User: The target is the molybdopterin synthase catalytic subunit from Gammaproteobacteria.

Target sequence: MFTLSLEPLEAEALKAKVINPQSGGFVAFEGWVRNHNQKKEVTELHYEAHEKLAVQVGNAIMQDAMNKFDINLAYCCHRVGRLAIGDMAIWVGVSSDHRKAAFAACEYILNQTKAKVPIWKNEFYQNGESGWVEANL

Starting minibinder: DHREFLRKLQRVFDLFMEAAEGDKEAERELRALAAELRREDPTLKVEIGEEELRVEFHGKTIVLPR

Structure prediction before any mutation:
């Protein structure tokens, strides 16, 4: 399942979506807003998305991961809107029988999301400049 | 600012979906808007084909079938 959120991401609530009795392993990734990029001090980030297409493309990625990897459950949530330093921008979680598939699927979902989902990051700097950047999680 | 540019880019996706359903006016608006956005930011790549829309912008590639 792939979702967008205008609200702060809560790791325990997200983890609960992939907990199940069949799984012996769980892997998650949290992407956070850093205070710097390209030697500039970052003051805030904005994530903007085409919501309908982001959900559609994102869920296709999740289904593809379920087909390619031996995993039980996977969930991805990307925050949109204004984010402050230290906020969680993305959470990816995978549960599986054994750890190897969970690591591989988690990385696959993250890389495909970065490459294919219509979510763009605009960074704001202390000097008042702003710019679109590639998604760096 | 970048918010208005992104709003227009999101409109490109909406117009493409309307054009894919047979809306000829949406097809013309789509092509006009794509041309406007390319002039605003030359790093934007938009290909409006018979089978798909392909958009490349800031390290992302978005492909929508008709």
């Amino acid at each position: 399942m792939f979702t967008l959120s205008l609200e702060p991401l809560e790791a325990e609530a997200l983890k609960a979506k992939v907990i199940n009795p069949q799984s012996g392993g769980f892997v998650a990734f949290e992407g956070w807003v850093r205070n710097h990029n390209q030697k500039k001090e970052v003051t805030e980030l904005h994530y903007e998305a085409h919501e309908k297409l982001a959900v559609q493309v994102g869920n296709a990625i999740m289904q593809d991961a379920m087909n390619k990897f031996d995993i039980n459950l996977a969930y991805c949530c990307h925050r949109v809107g204004r984010l402050a330093i230290g906020d969680m921008a993305i959470w990816v979680g995978v549960s599986s029988d054994h750890r190897k598939a969970a690591f591989a699927a988690c990385e696959y979902i993250l890389n495909q999301t970065k490459a294919k989902v219509p979510i763009w990051k605009n960074e704001f700097y202390q000097n008042g400049e702003s710019g679109w950047v590639e998604a760096n999680l | 600012d970048h918010r208005e540019f992104l709003r227009k880019l999101q409109r490109v996706f909406d117009l493409f979906m309307e054009a894919a359903e047979g809306d000829k006016e949406a097809e013309r608006e789509l092509r006009a808007l794509a041309a406007e956005l390319r002039r605003e930011d030359p790093t934007l790549k938009v290909e409006i084909g018979e089978e798909e829309l392909r958009v490349e912008f800031h390290g992302k590639t978005i492909v929508l079938p008709r």

All structures and binding changes here are computed predictions, not laboratory measurements.

In the binder's first helix, R3 only grazes target H46, E48 and W132. What does R3M do?

Advisor: It is predicted to be neutral, so the starting design remains the current lead. Methionine rests against target E48, apparently adding little.

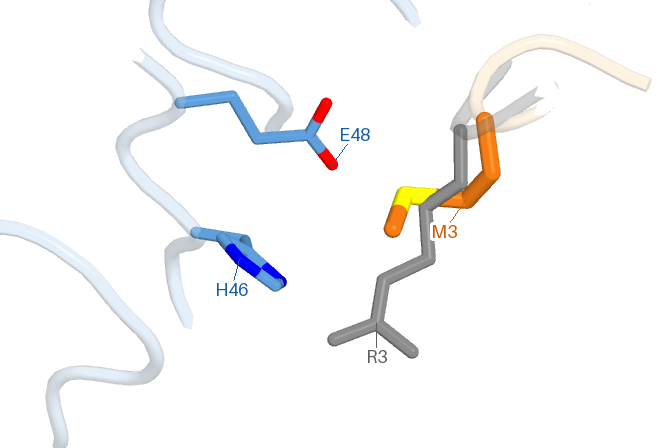
Binder R3M beside target H46 and E48, with the old side chain gray, the new one orange and target residues blue. Here and below, any dashes link polar atoms that lie close in one sampled model; the text counts only contacts that most of the models share.

User: What about R3K at that same lightly engaged position?

Advisor: The prediction is neutral again. Lysine keeps the positive charge and only brushes target E48 and W132, much as arginine does.

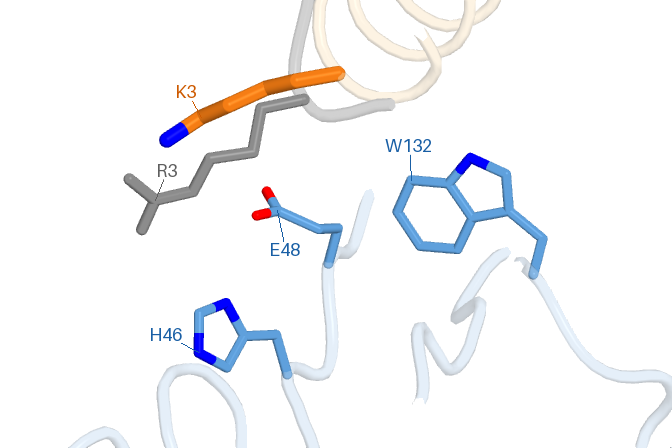
R3K beside target H46, E48 and W132.

User: And R3T/F13S/F57D? Binder F13, in helix 1, sits against target H50, L53 and W120. Binder F57, in strand 2, contacts target W120 and W132, with a backbone hydrogen bond to W120.

Advisor: This candidate is predicted to be strongly deleterious, and has no reliable placement on the target. Replacing two aromatic rings with small polar groups probably strips away hydrophobic packing, though no single mutation can be blamed.

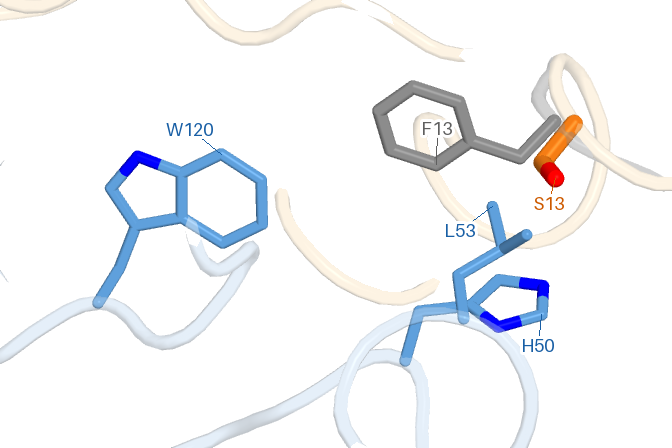
F13S overlaid on the earlier design's pose, with target H50, L53 and W120.

User: How does R3F fare in place of the loosely contacting arginine?

Advisor: It is predicted to be neutral. The ring lies against target W132, while binder F57 loses its packing with target W120, so gain and loss may cancel.

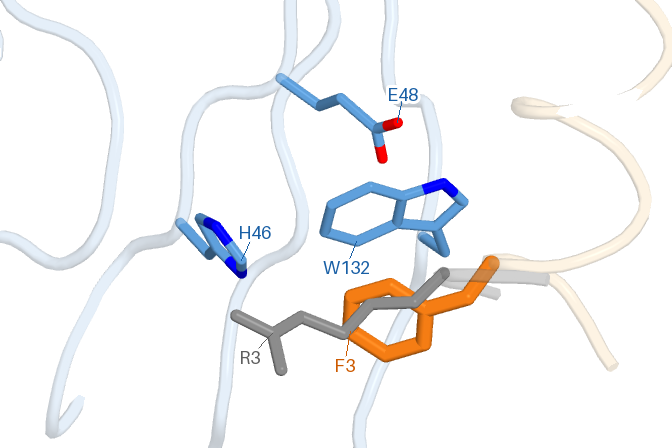
R3F beside target H46, E48 and W132.

User: Consider L9V/F13I/I62Y. Like F13, binder L9 meets target W120 from helix 1, while I62 in strand 3 contacts target K116, P118 and W120.

Advisor: The combination is predicted to be deleterious. Its binding geometry is too uncertain to assign contacts, but reshaping three side chains around target W120 may spoil their fit.

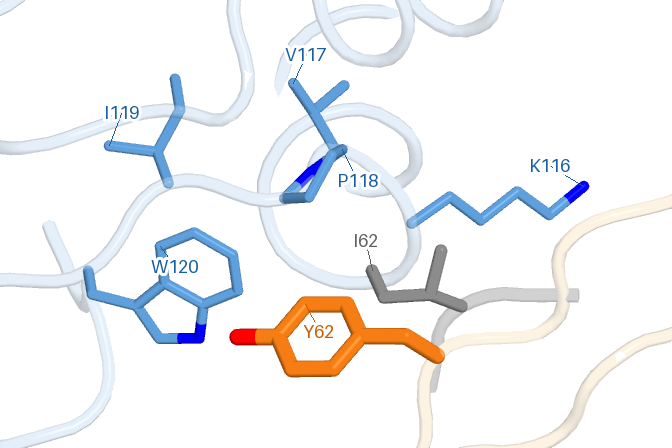
I62Y near target K116, P118 and W120.

User: What about K60W/T61W/I62L, all in strand 3? Binder K60 hydrogen-bonds to the backbone of target T113, K114, V117 and I119 and lies against W120. Binder T61 pairs backbone to backbone with target A115.

Advisor: These mutations are also predicted to be deleterious, leaving no dependable pose. Tryptophan cannot reproduce the hydrogen bonds of lysine's ammonium group, which is one possible cause.

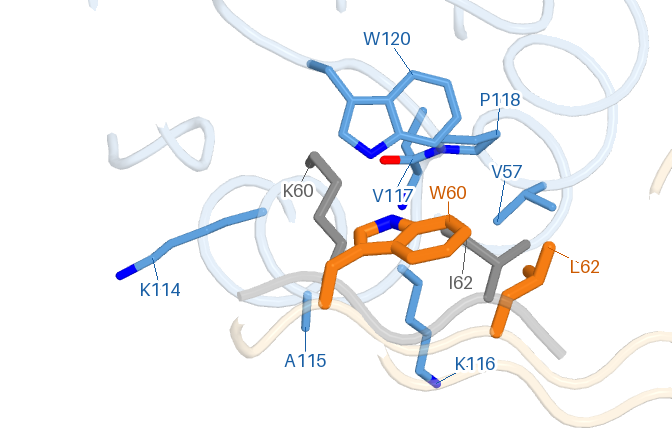
K60W and I62L near target K114, K116, P118 and W120.

User: And R3Q/D14L/K60E? Besides R3 and K60, this changes binder D14 in helix 1, which hydrogen-bonds to target H50.

Advisor: A strongly deleterious effect is predicted, and the binder's placement is uncertain. Leucine's side chain cannot hydrogen-bond, and glutamate should repel the backbone carbonyls that suit lysine, so either could contribute.

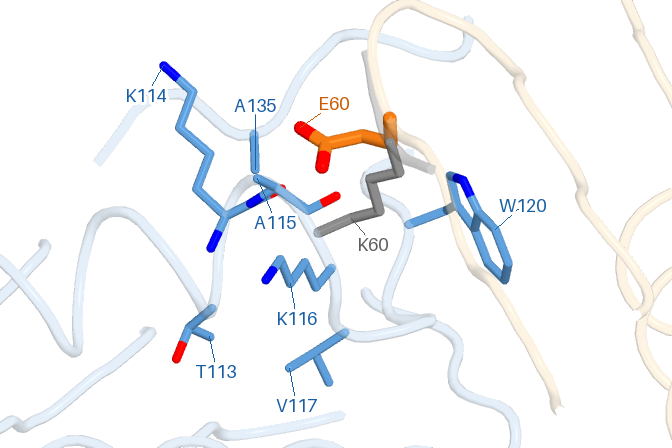
K60E overlaid on the earlier design's pose, with target T113, K114, V117 and W120.

User: Binder Q10, in helix 1, hydrogen-bonds to the backbone of target A49 and touches H50. What happens with Q10N?

Advisor: It is predicted to be beneficial, and this candidate becomes the current lead. The shorter amide keeps target H50 but gives up the A49 bond. Binder K60 gains contact with target A115, while binder H58 leaves target W132. These contacts do not clearly explain the gain.

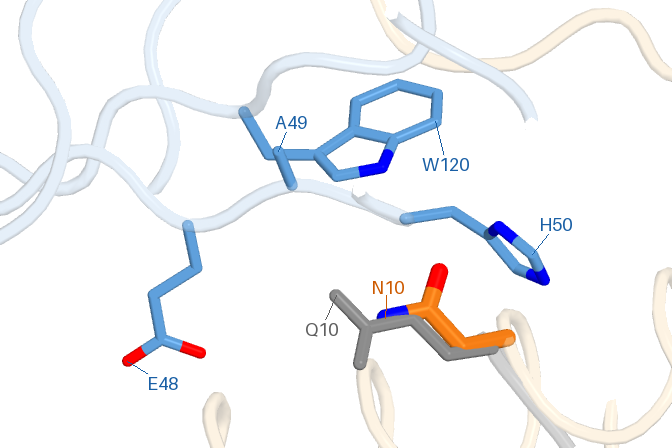
Q10N beside target A49 and H50.

User: Binder L6, in helix 1, lies against target E48, W120 and W132. What does L6Y do?

Advisor: The predicted effect is neutral, so leucine stays. Tyrosine keeps target E48 and W120 but trades W132 for N122, perhaps an even exchange.

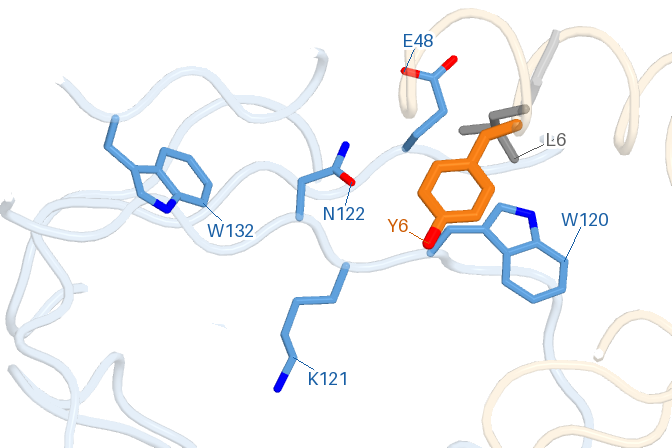
L6Y among target E48, W120, N122 and W132.

User: And L6W, replacing that same leucine?

Advisor: This mutation is predicted to be strongly beneficial, and joins Q10N in the current lead. Tryptophan keeps leucine's partners and adds target A49 and H50, suggesting that its broad ring fills the site better. Binder H2 also gains target H46 and E48, hydrogen-bonding to the latter, although it leaves G131 and binder R3 loses a salt bridge to E48.

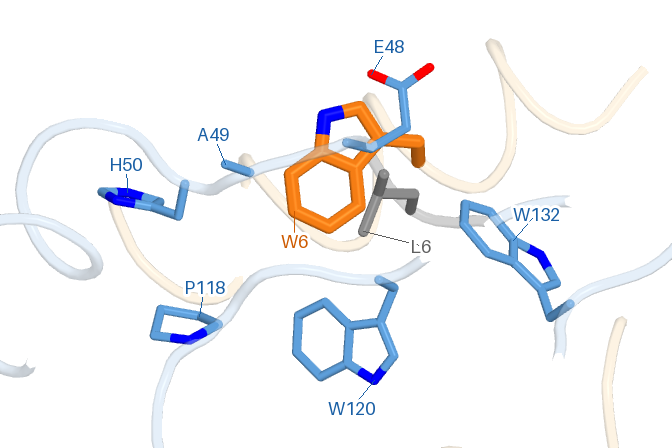
L6W among target E48, A49, H50, W120 and W132.

User: What about R3L/F5L/F57Y? Binder R3 now grazes target H46, F5 in helix 1 contacts target W132, and F57 spans target W120 and W132.

Advisor: Together they are predicted to be strongly deleterious. Neither leucine holds a stable contact, tyrosine only skims target W132, and binder H2 loses target H46 and E48. Disrupted aromatic packing is a likely cause, though the individual effects cannot be separated.

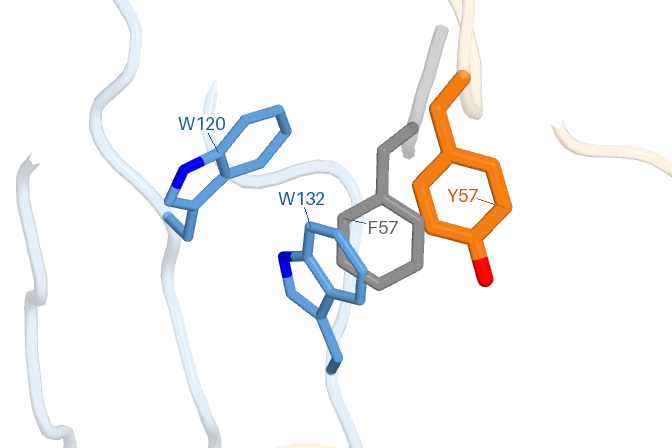
F57Y beside target W120 and W132.

User: Binder I62 now contacts target K116, V117, P118 and W120. How does I62V fare?

Advisor: It is predicted to be neutral and is not adopted here. Valine retains only target P118 and W120, suggesting that the other contacts are dispensable.

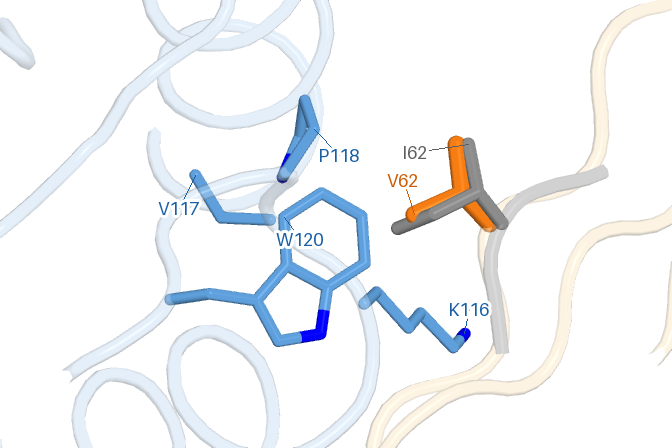
I62V near target K116, V117, P118 and W120.

User: What does R3K do in the current lead, where arginine just reaches target H46?

Advisor: As before, the prediction is neutral. Lysine makes the same glancing contact, consistent with a peripheral position.

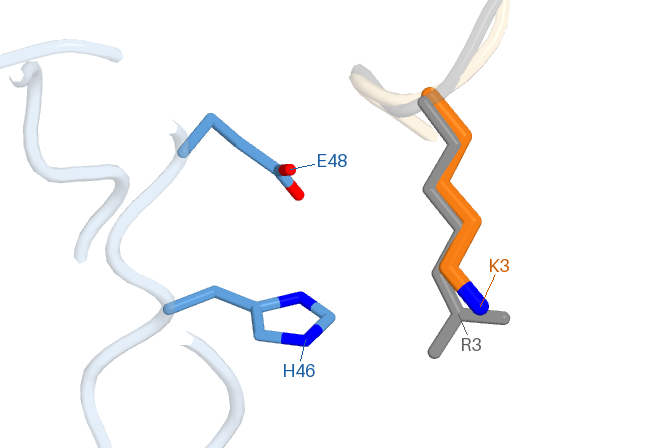
R3K beside target H46 and E48.

User: And M17L/I62V/L64I? Alongside the valine mutation, this changes binder M17 in helix 1 and L64 in strand 3, both touching target L53.

Advisor: This candidate is predicted to be beneficial, and all three mutations enter the current lead. Binder L17 and I64 still meet target L53, and V62 meets target P118 and W120. Binder V55, H58 and K60 gain contacts with target W120, E134 and V117, respectively. Since I62V alone is neutral, the gain presumably needs at least one of the others, perhaps through a snugger hydrophobic fit.

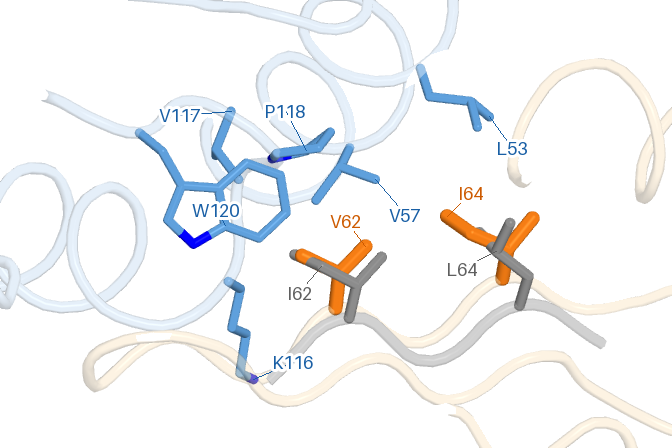
I62V and L64I near target L53, P118 and W120.

User: Consider D14S/T61W/V62I. Binder D14 bonds to target H50, T61 pairs with target A115, and V62 touches target P118 and W120.

Advisor: The set is predicted to be deleterious. Both hydrogen bonds survive, and isoleucine regains target K116 and V117. Binder V55 and K60 lose packing with target W120 and V117, respectively, which may matter, but other contacts form and the cause is unclear.

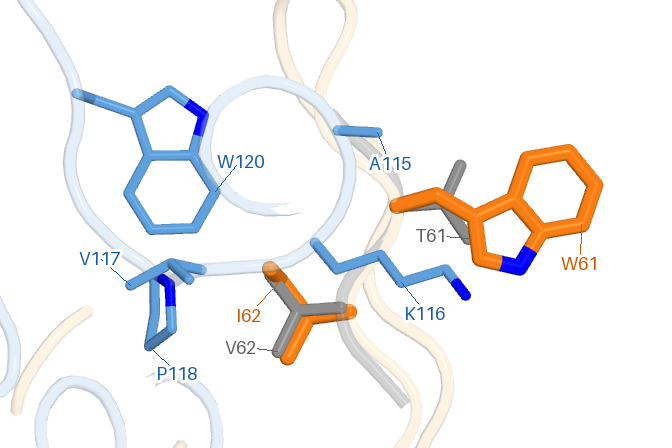
V62I and T61W near target A115, K116, P118 and W120.

User: What about L9F/K60I/I64Y? Binder L9 contacts target W120, K60 bonds to the target backbone, and I64 contacts target L53.

Advisor: The prediction is strongly deleterious. Both new rings keep their predecessors' partners, while isoleucine touches target K116, W120 and A135 without any of lysine's hydrogen bonds. Losing those bonds is a plausible cause, though crowding by the rings may contribute.

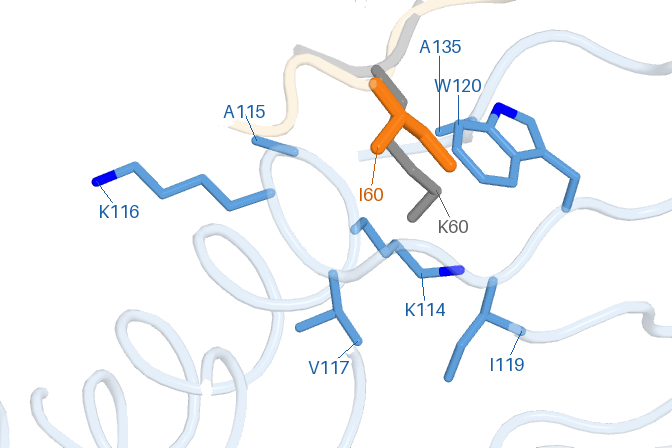
K60I near target K114, K116, V117, I119 and W120.

User: How does D14V fare, replacing the aspartate bonded to target H50?

Advisor: On its own, it is predicted to be strongly deleterious. Valine scarcely reaches target H50 and its side chain cannot hydrogen-bond, which suggests that this polar link matters. Valine also tends to suit helices poorly.

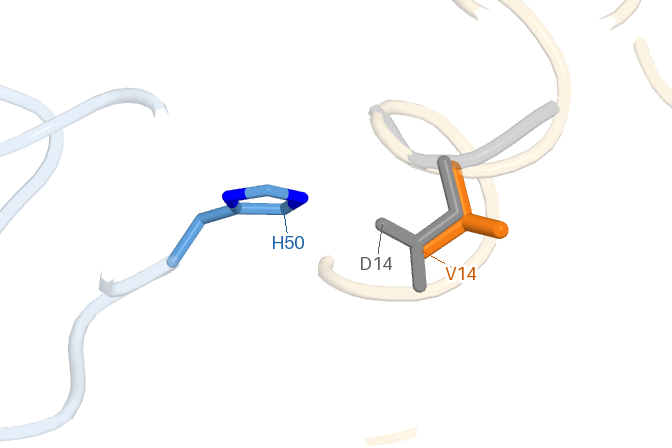
D14V beside target H50.

User: And L9E, at the leucine resting on target W120?

Advisor: This too is predicted to be strongly deleterious. Glutamate finds no lasting target contact, and binder H2 loses target H46 and E48. A charge is probably costly in this hydrophobic cluster.

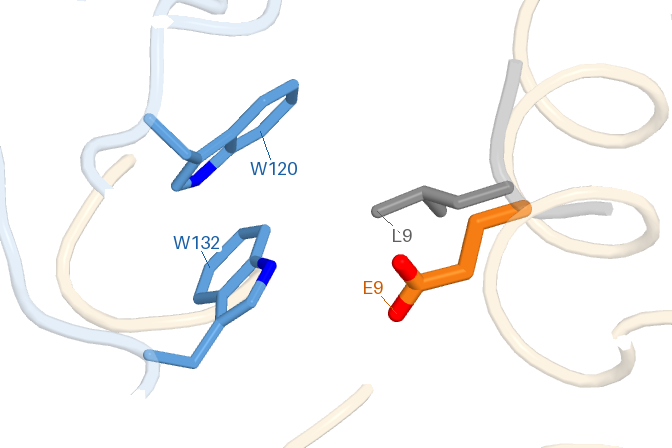
L9E near target W120 and W132.

User: What does F5D do, where phenylalanine meets target W132?

Advisor: A strongly deleterious effect is predicted. Aspartate hardly contacts target W132, and binder H2 again loses target H46 and E48. The ring may both cover the tryptophan and position the start of the helix.

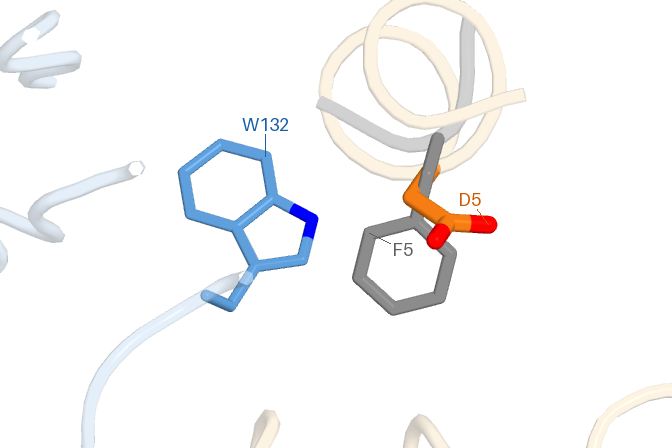
F5D beside target W132.

User: Which design comes out best, and what does this target want from a binder?

Advisor: The best carries L6W/Q10N/M17L/I62V/L64I, a combination predicted to be strongly beneficial relative to the start, with a confidently modelled interface.

Final sequence: DHREFWRKLNRVFDLFLEAAEGDKEAERELRALAAELRREDPTLKVEIGEEELRVEFHGKTVVIPR

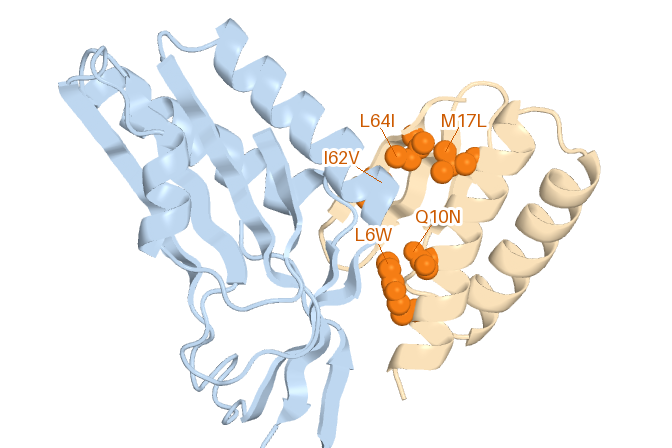
The final complex, with the target pale blue, the binder pale orange and side chains that differ from the start as orange spheres.

The predictions favor a hydrophobic face over target W120 and W132, built from aromatic binder residues F5, W6, F13 and F57 and aliphatic L9, V55 and V62. Tryptophan at position 6 gives the clearest single gain, reaching target A49 and H50 where leucine and tyrosine do not. Binder L17 and I64 supply aliphatic cover for target L53, though their benefit is seen only in combination.

Around that face, the predictions favor lysine at binder position 60 to bond with the target backbone, aspartate at 14 to bond with target H50, and asparagine over glutamine at 10. The best design also keeps backbone bonds from binder F57 and T61, and a bond from binder H2 to target E48. Binder position 3 tolerates varied side chains without gain. The predictions argue against acidic residues at 5 or 9, valine at 14, and combinations that replace K60, F13 or F57.